Shaping a nanobody against a helical DUF1311 protein

One tyrosine stands out at this site, the only aromatic residue on a helical surface of charged side chains, amides and a few leucines. It belongs to the target, a DUF1311 domain-containing protein from Verrucomicrobiaceae. The binder is a nanobody. Every structure and binding outcome here is computed, and none is measured.

Target sequence: MKLPSMLFLLAFAPLTVHAQSNAEMKEEAGSILDKSDQAMNKAYQQLLSILNDEGKKRLRETQRAWLAYRDAQAGFDSHHMAGGTGEGLERLGSLNMLTGERTKRLQEDYKRFKEFQ

Starting nanobody: QVQLVESGGGLVQPGGSLRLSCAASGFYVFSATMGWYRQAPGKQRELVARFTILEEPYYADSVKGRFTISGDNAKNTVYLQMNSLKPEDTAVYYCNAEKRRYYSGGGYDNYWGQGTQVTVSS

This is the structural model for those sequences.
């Protein structure tokens, strides 16, 4: 007759914490930006598809100008970290945020101009 | 990882047509500047056509009116429709992707496919 002790020793699996390198963090942030760019490009193409030739020309002009603005603004947002290891991450974060804002604007424009069909 | 795979080359008679395809993976073609280049034996590689959603396509003078570049977002593929082919169009055709670099001072990274042979001969 054996009654084993009811003391269950829960083996606590060690939490494997690995620090992301700057390169790994930049790769992850770049992947997130690629998805944001794709969402923006989808919204852009949807709006482009409902415009006449003049509207298409004007929209292409705005998108080219906005891309130049995005680059400059992201550079400004990260300039305090120039030469440091955090500059790239701050820049990528700014690019991602700005791209999300542009996507919303393009989607709002699509809804407005679709009413004129 | 970025990869470009060309297809659709082959042997065709003068006046014939071919459609080249460039299937991309690891990035979105509409987020890049896509191009078709060609290189004949003993010659430098030359730009044939360039595609971006931001501008009208570009064509080299030697192919204007005969070649059309286009993109298919759903298939993540760029095409080169080549009509009225001439013996002078004989070359290896390469797909190129020019992707924007967001770090390290900006600039662009270029990626190339393996090439597909186009031969225009009687």
């Amino acid at each position: 007759m054996k009654l084993p002790s009811m003391l269950f020793l829960l083996a606590f699996a060690p939490l494997t914490v690995h620090a992301q390198s700057n390169a790994e963090m930049k790769e992850e942030a770049g992947s997130i930006l690629d998805k944001s760019d794709q969402a923006m490009n989808k919204a852009y193409q949807q709006l482009l598809s409902i415009l006449n030739d003049e509207g298409k020309k004007r929209l292409r002009e705005t998108q080219r100008a906005w891309l130049a603005y995005r680059d400059a603004q992201a550079g400004f947002d990260s300039h305090h970290m120039a030469g440091g290891t955090g500059e790239g991450l701050e820049r990528l974060g700014s690019l991602n945020m700005l791209t999300g804002e542009r996507t919303k604007r393009l989607q709002e424009d699509y809804k407005r101009f679709k009413e004129f069909q | 990882q970025v990869q470009l795979v060309e297809s659709g080359g082959g042997l065709v008679q003068p006046g014939g047509s071919l459609r080249l395809s460039c299937a991309a993976s690891g990035f979105y073609v509409f987020s890049a500047t896509m191009g078709w280049y060609r290189q004949a034996p003993g010659k430098q590689r030359e730009l044939v056509a360039r595609f971006t959603i931001l501008e009208e396509p570009y064509y080299a003078d030697s192919v204007k009116g005969r070649f059309t570049i286009s993109g298919d977002n759903a298939k993540n593929t760029v095409y080169l429709q080549m009509n009225s082919l001439k013996p002078e169009d004989t070359a290896v055709y390469y797909c190129n992707a020019e992707k924007r670099r967001y770090y390290s001072g900006g600039g662009y990274d270029n990626y190339w496919g393996q090439g597909t042979q186009v031969t225009v001969s009687s």

Numbering runs sequentially along each chain, with no antibody scheme. Each design is built from the running best and compared with it. At the start, the nanobody's CDR1 loop lies along the target's D34 to Q45, CDR2 reaches from Y44 to L67, and CDR3 meets D71 and a leucine patch.

What happens with Y28F in CDR1 and Y102G in CDR3? Prediction: this design is expected to be a weaker binder. The nanobody's Y28 rests against the target's D34 and Q38. Y102 covers the target's L33, L92 and L95 and hydrogen bonds to D37. One change removes a hydroxyl and the other a whole side chain. No reliable pose emerges, and either could be responsible.

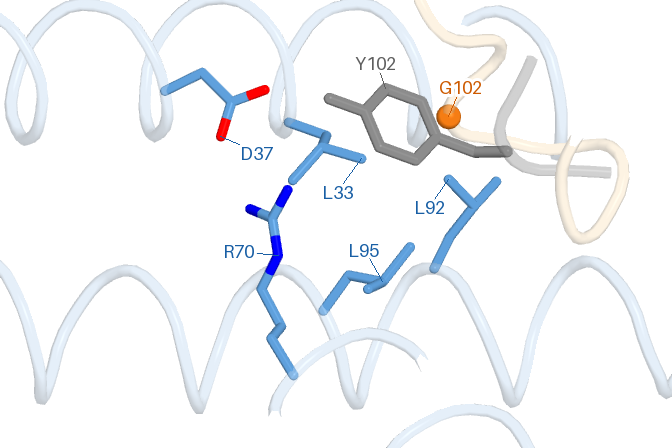
Y102G beside the target's L33, D37, L92 and L95, with the old side chain gray, the new residue orange and target residues blue. Each close-up shows one of several predicted models, with close polar atoms joined by dashes; some don't hold up in repeat predictions, and the text doesn't count them.

How does Y28E fare alone? Prediction: a weaker binder is expected. The ring that lies against the target's D34 and Q38 becomes a carboxylate, and the complex is no longer modelled with confidence. Lost surface and repulsion from D34 are both plausible causes.

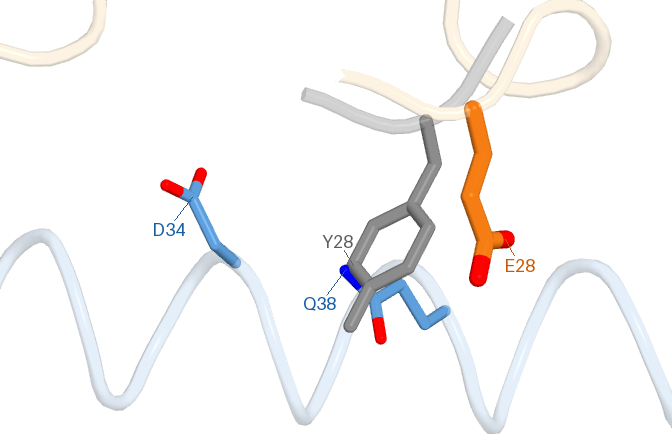
Y28E with the target's D34 and Q38.

What about F30Q in CDR1 together with Y102E? Prediction: the pair is expected to make a weaker binder. The nanobody's F30 touches the target's Q45 and bonds through its backbone to N41. Both changes trade rings for polar groups, and glutamate at 102 would bring negative charge near the target's leucines and D37. With no dependable pose, their effects cannot be separated.

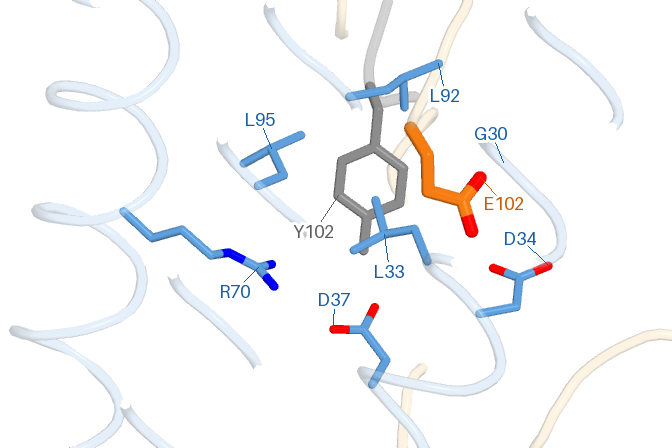
Y102E laid onto the earlier design's pose, near the target's L33, D34, D37, L92 and L95.

And F30H with L54M in CDR2? Prediction: again we expect a weaker binder. The nanobody's L54 nestles against the target's Q63, R64 and L67, with a backbone hydrogen bond to R64. Methionine is longer and more flexible, while histidine makes the ring at 30 smaller and more polar. The placement becomes uncertain, leaving the cause open.

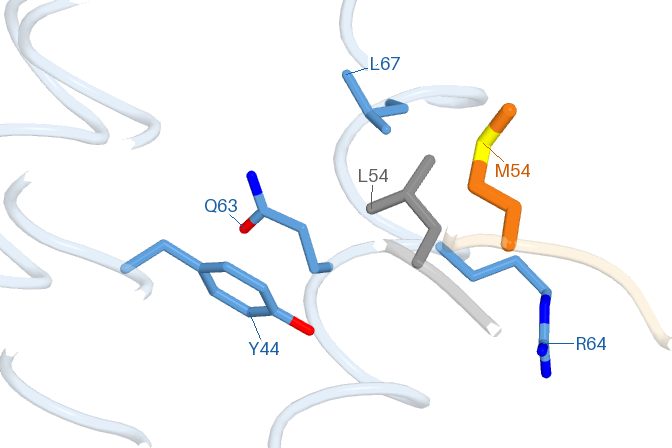
L54M among the target's Y44, Q63, R64 and L67.

How do L54N and Y102A do together? Prediction: they are expected to give a weaker binder. Asparagine puts an amide beside the target's L67, and alanine can neither span the leucine patch nor bond to D37. Both plausibly cost hydrophobic contact, but no convincing pose shows which matters more.

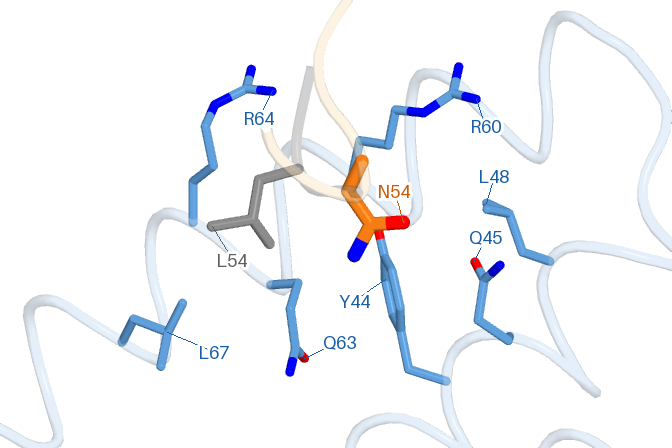
L54N laid onto the earlier design's pose, near the target's Y44, Q63, R64 and L67.

What does F30Y do? Prediction: this one is expected to be a weaker binder. It adds just a hydroxyl to the ring beside the target's Q45, yet the pose becomes unreliable. Room there may be limited, though the contacts do not settle it.

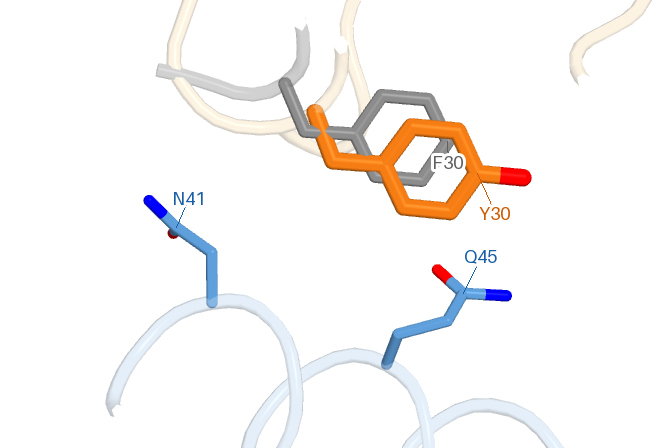
F30Y with the target's N41 and Q45.

What about F30I? Prediction: the design is expected to be a stronger binder. Where phenylalanine meets the target's Q45 and bonds to N41, isoleucine settles against Q38, N41 and K42. A compact, branched side chain seems to fit this helix better than a ring. Elsewhere, the nanobody's framework N73 gains a hydrogen bond to the target's Q45, its K99 forms a salt bridge with D34, and its R100 no longer crowds the target's like-charged R70. F30I joins the running best.

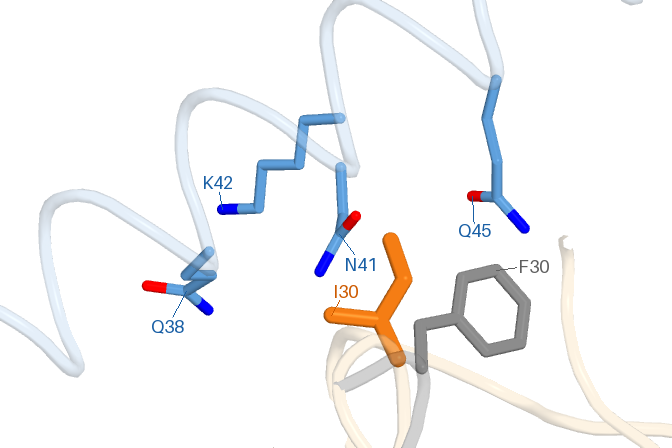
F30I against the target's Q38, N41, K42 and Q45.

What follows from E55R in CDR2 and Y103S in CDR3? Prediction: a much weaker binder is expected. The nanobody's E55 only grazes the target's R60 and R64, but arginine would put a positive charge beside both. Serine gives up the ring that touches the target's K26 and L92. No trustworthy pose remains, so repulsion is a reasonable but unisolated suspect.

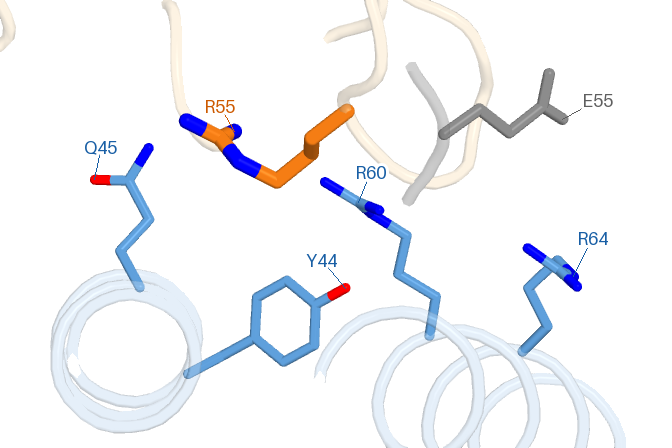
E55R laid onto the earlier design's pose, near the target's R60 and R64.

How does I53M in CDR2 fare? Prediction: it is expected to be a far weaker binder. The nanobody's I53 sits against the target's N41 and the lone tyrosine, Y44, to which its backbone also hydrogen bonds. Methionine is still hydrophobic, yet the model cannot place the nanobody with confidence. That suggests shape matters here as well as greasiness.

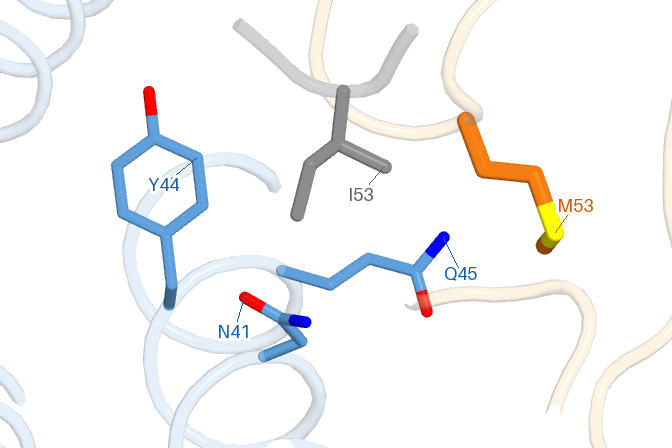
I53M with the target's N41, Y44 and Q45.

What about Y28D with I53S? Prediction: we expect a much weaker binder. Aspartate brings negative charge toward the target's D34, and serine removes most of the bulk against Y44. No firm pose results. Both positions have already proved sensitive alone, so either change could account for it.

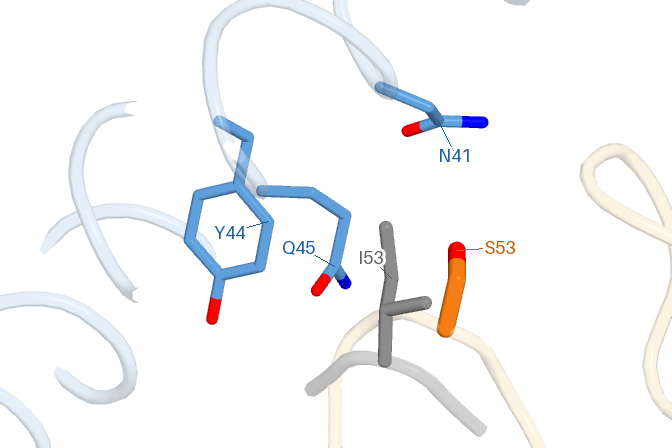
I53S with the target's N41, Y44 and Q45.

What does Y103I do? Prediction: the design is expected to be about as strong a binder as the running best. Isoleucine keeps tyrosine's contact with the target's L92 and trades K26 for G88, while the nanobody's R100 comes close to the target's R70 again. The ring appears dispensable, but the change is not kept.

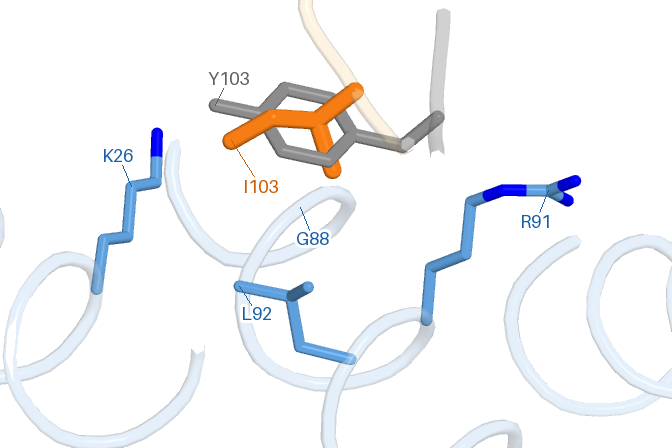
Y103I near the target's K26, G88, R91 and L92.

And I30L with I53V? Prediction: together they are expected to make a far weaker binder. Leucine shifts the branch of the side chain facing the target's Q38, N41 and K42, and valine removes a carbon beside Y44. The pose becomes unreliable. Close shape matching may matter at either position or both.

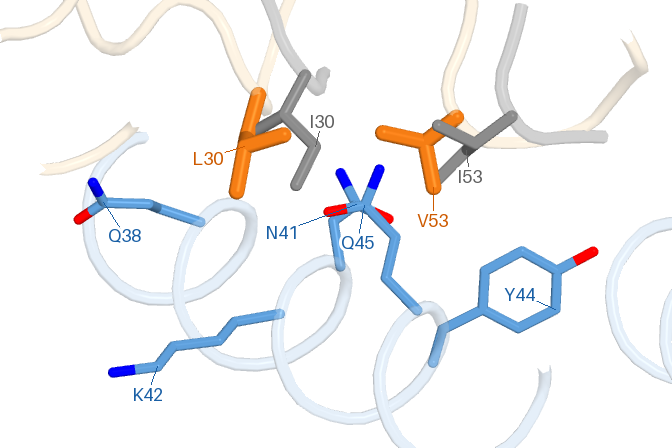
I30L and I53V along the target's Q38, N41, K42, Y44 and Q45.

What happens with S31N in CDR1? Prediction: a much stronger binder is expected. The nanobody's serine hydrogen bonds to the target's N41. Asparagine keeps that link, bonds to the backbone of D34 and Q38, and touches D37. Its longer amide can both donate and accept hydrogen bonds, which probably lets it bridge turns of the helix. The nanobody's I30 also gains a backbone bond to N41, and Y102 a bond to D34, while Y103 leaves L92. S31N is carried forward.

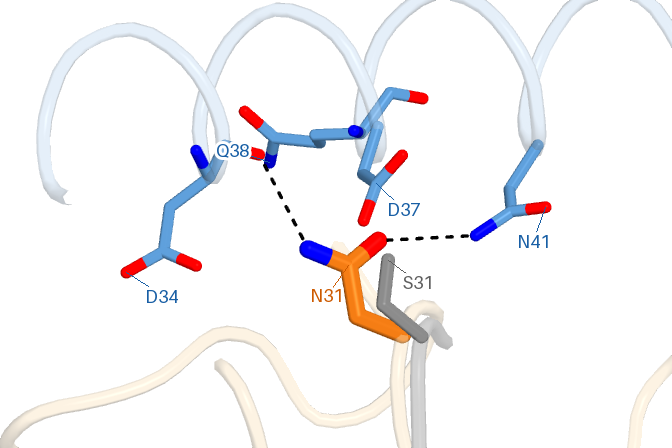
S31N with the target's D34, D37, Q38 and N41.

How about L54F? Prediction: this design is expected to be a weaker binder. The ring reaches the target's Y44 and keeps Q63 and L67, but leucine's contact and backbone bond with R64 disappear. The neighboring I53 loses its backbone bond to Y44 too. The extra bulk seems to push CDR2 out of position.

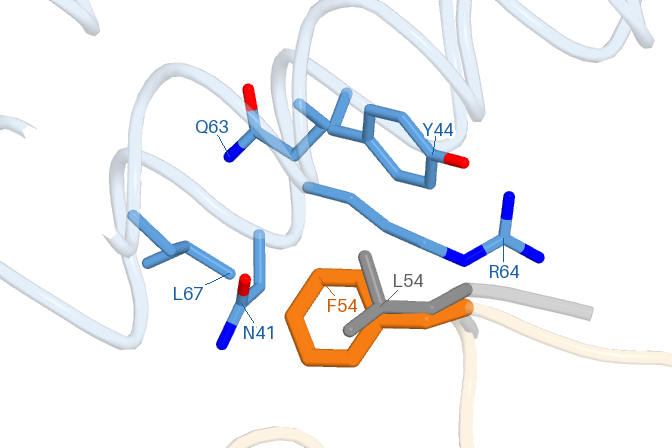
L54F among the target's Y44, Q63, R64 and L67.

What does Y102R do? Prediction: we expect neither a stronger nor a weaker binder. Tyrosine covers the target's leucine patch and bonds to D34, D37 and R91. Arginine instead touches the target's G30 and forms a salt bridge with D34, while the nanobody's Y103 picks up K26 and L92. These gains apparently offset the losses. The running best keeps Y102.

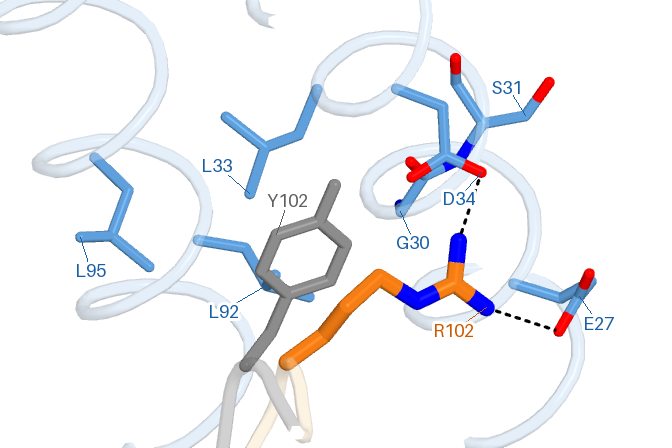
Y102R near the target's G30, L33, D34, L92 and L95.

What comes of L54T with Y103E? Prediction: the pair is expected to give a stronger binder. Threonine gives up the target's L67 but retains Q63, R64 and the backbone bond to R64. Position 103 only brushes the target's R91, before and after, though glutamate could offer some charge attraction. The nanobody's E55 gains a salt bridge with R64, and S104 now touches R91. Neither change is tested alone, so the credit stays with the pair, and both enter the running best.

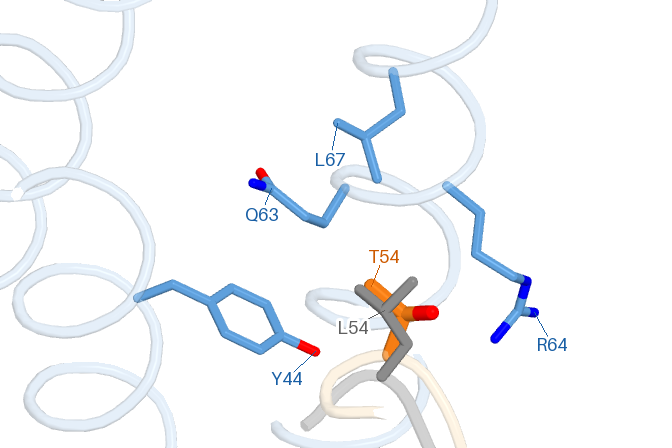
L54T with the target's Y44, Q63, R64 and L67.

What about N31V with I53L? Prediction: a far weaker binder is expected. Valine cannot make asparagine's side-chain hydrogen bonds to the target's D34, Q38 and N41. Leucine alters the shape presented to N41, Y44 and Q45. No credible pose appears, and either loss might be enough.

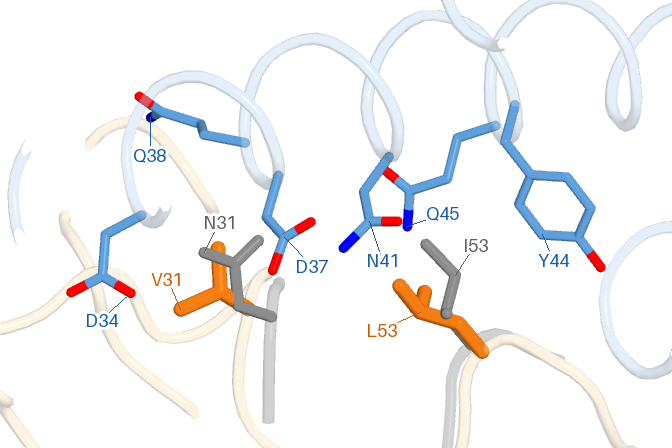
N31V and I53L along the target's D34, D37, Q38, N41, Y44 and Q45.

How does Y28Q fare? Prediction: it is expected to be a much weaker binder. Tyrosine now spans the target's D34, K35 and Q38, whereas glutamine meets only Q38, albeit with a hydrogen bond. The nanobody's N31 gains contact with Q38, but Y102 loses L95. The new bond seems a poor exchange for the ring's broad coverage.

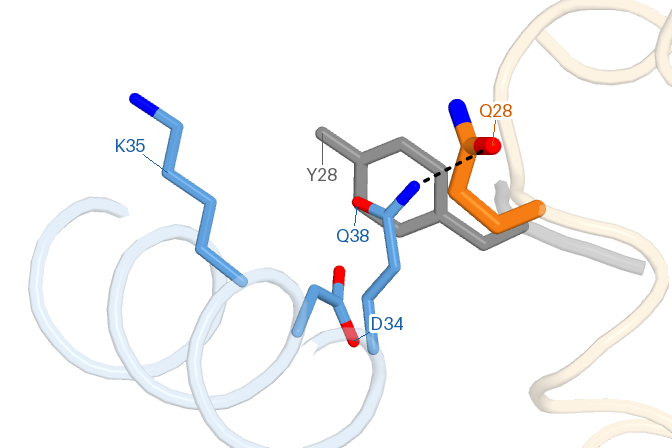
Y28Q beside the target's D34, K35 and Q38.

And Y28Q combined with E55Q? Prediction: this too is expected to be a much weaker binder. Besides losing the ring, it neutralizes the glutamate paired with the target's R64. Y28Q alone retains a pose and this design has no reliable one, hinting that the salt bridge helps seat the nanobody.

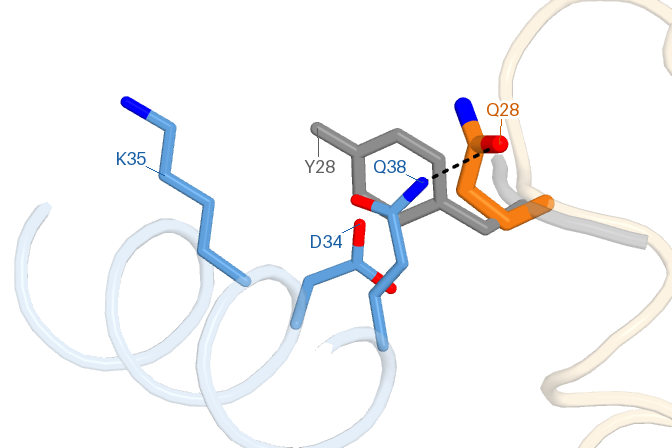
Y28Q in the paired design, with the target's D34, K35 and Q38.

The best design overall carries F30I, S31N, L54T and Y103E. It has a confidently modelled interface and is expected to be a much stronger binder than the starting nanobody.

Final nanobody: QVQLVESGGGLVQPGGSLRLSCAASGFYVINATMGWYRQAPGKQRELVARFTITEEPYYADSVKGRFTISGDNAKNTVYLQMNSLKPEDTAVYYCNAEKRRYESGGGYDNYWGQGTQVTVSS

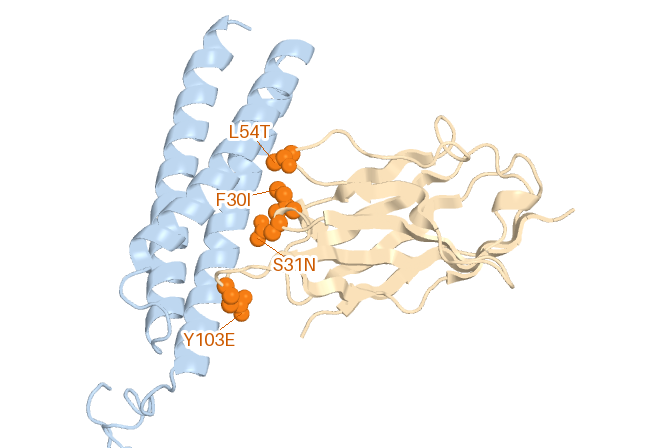
The whole final complex, with the target pale blue, the nanobody pale orange and the side chains that differ from the start as orange spheres.

So what does this target want? Along its D34 to Q45 helix, the predictions favor a broad tyrosine at nanobody position 28, a compact isoleucine at 30 and a hydrogen-bonding asparagine at 31. Against the target's Y44 they favor isoleucine at 53, where no design with a replacement holds up.

Near the target's R60 and R64, they favor acidic residues at 55 and 56 and a side chain at 54 that preserves the backbone bond to R64, with threonine succeeding alongside glutamate at 103. In CDR3, R100 pairs with the target's D71, and 102 suits a large residue that can engage D34, either tyrosine or arginine. Position 103 appears more forgiving.

The predictions argue against acids or glutamine at 28, rings at 30 or 54, and reshaping 53. With less certainty, since these changes come only in pairs, they also disfavor small or acidic residues at 102 and removing the negative charge at 55.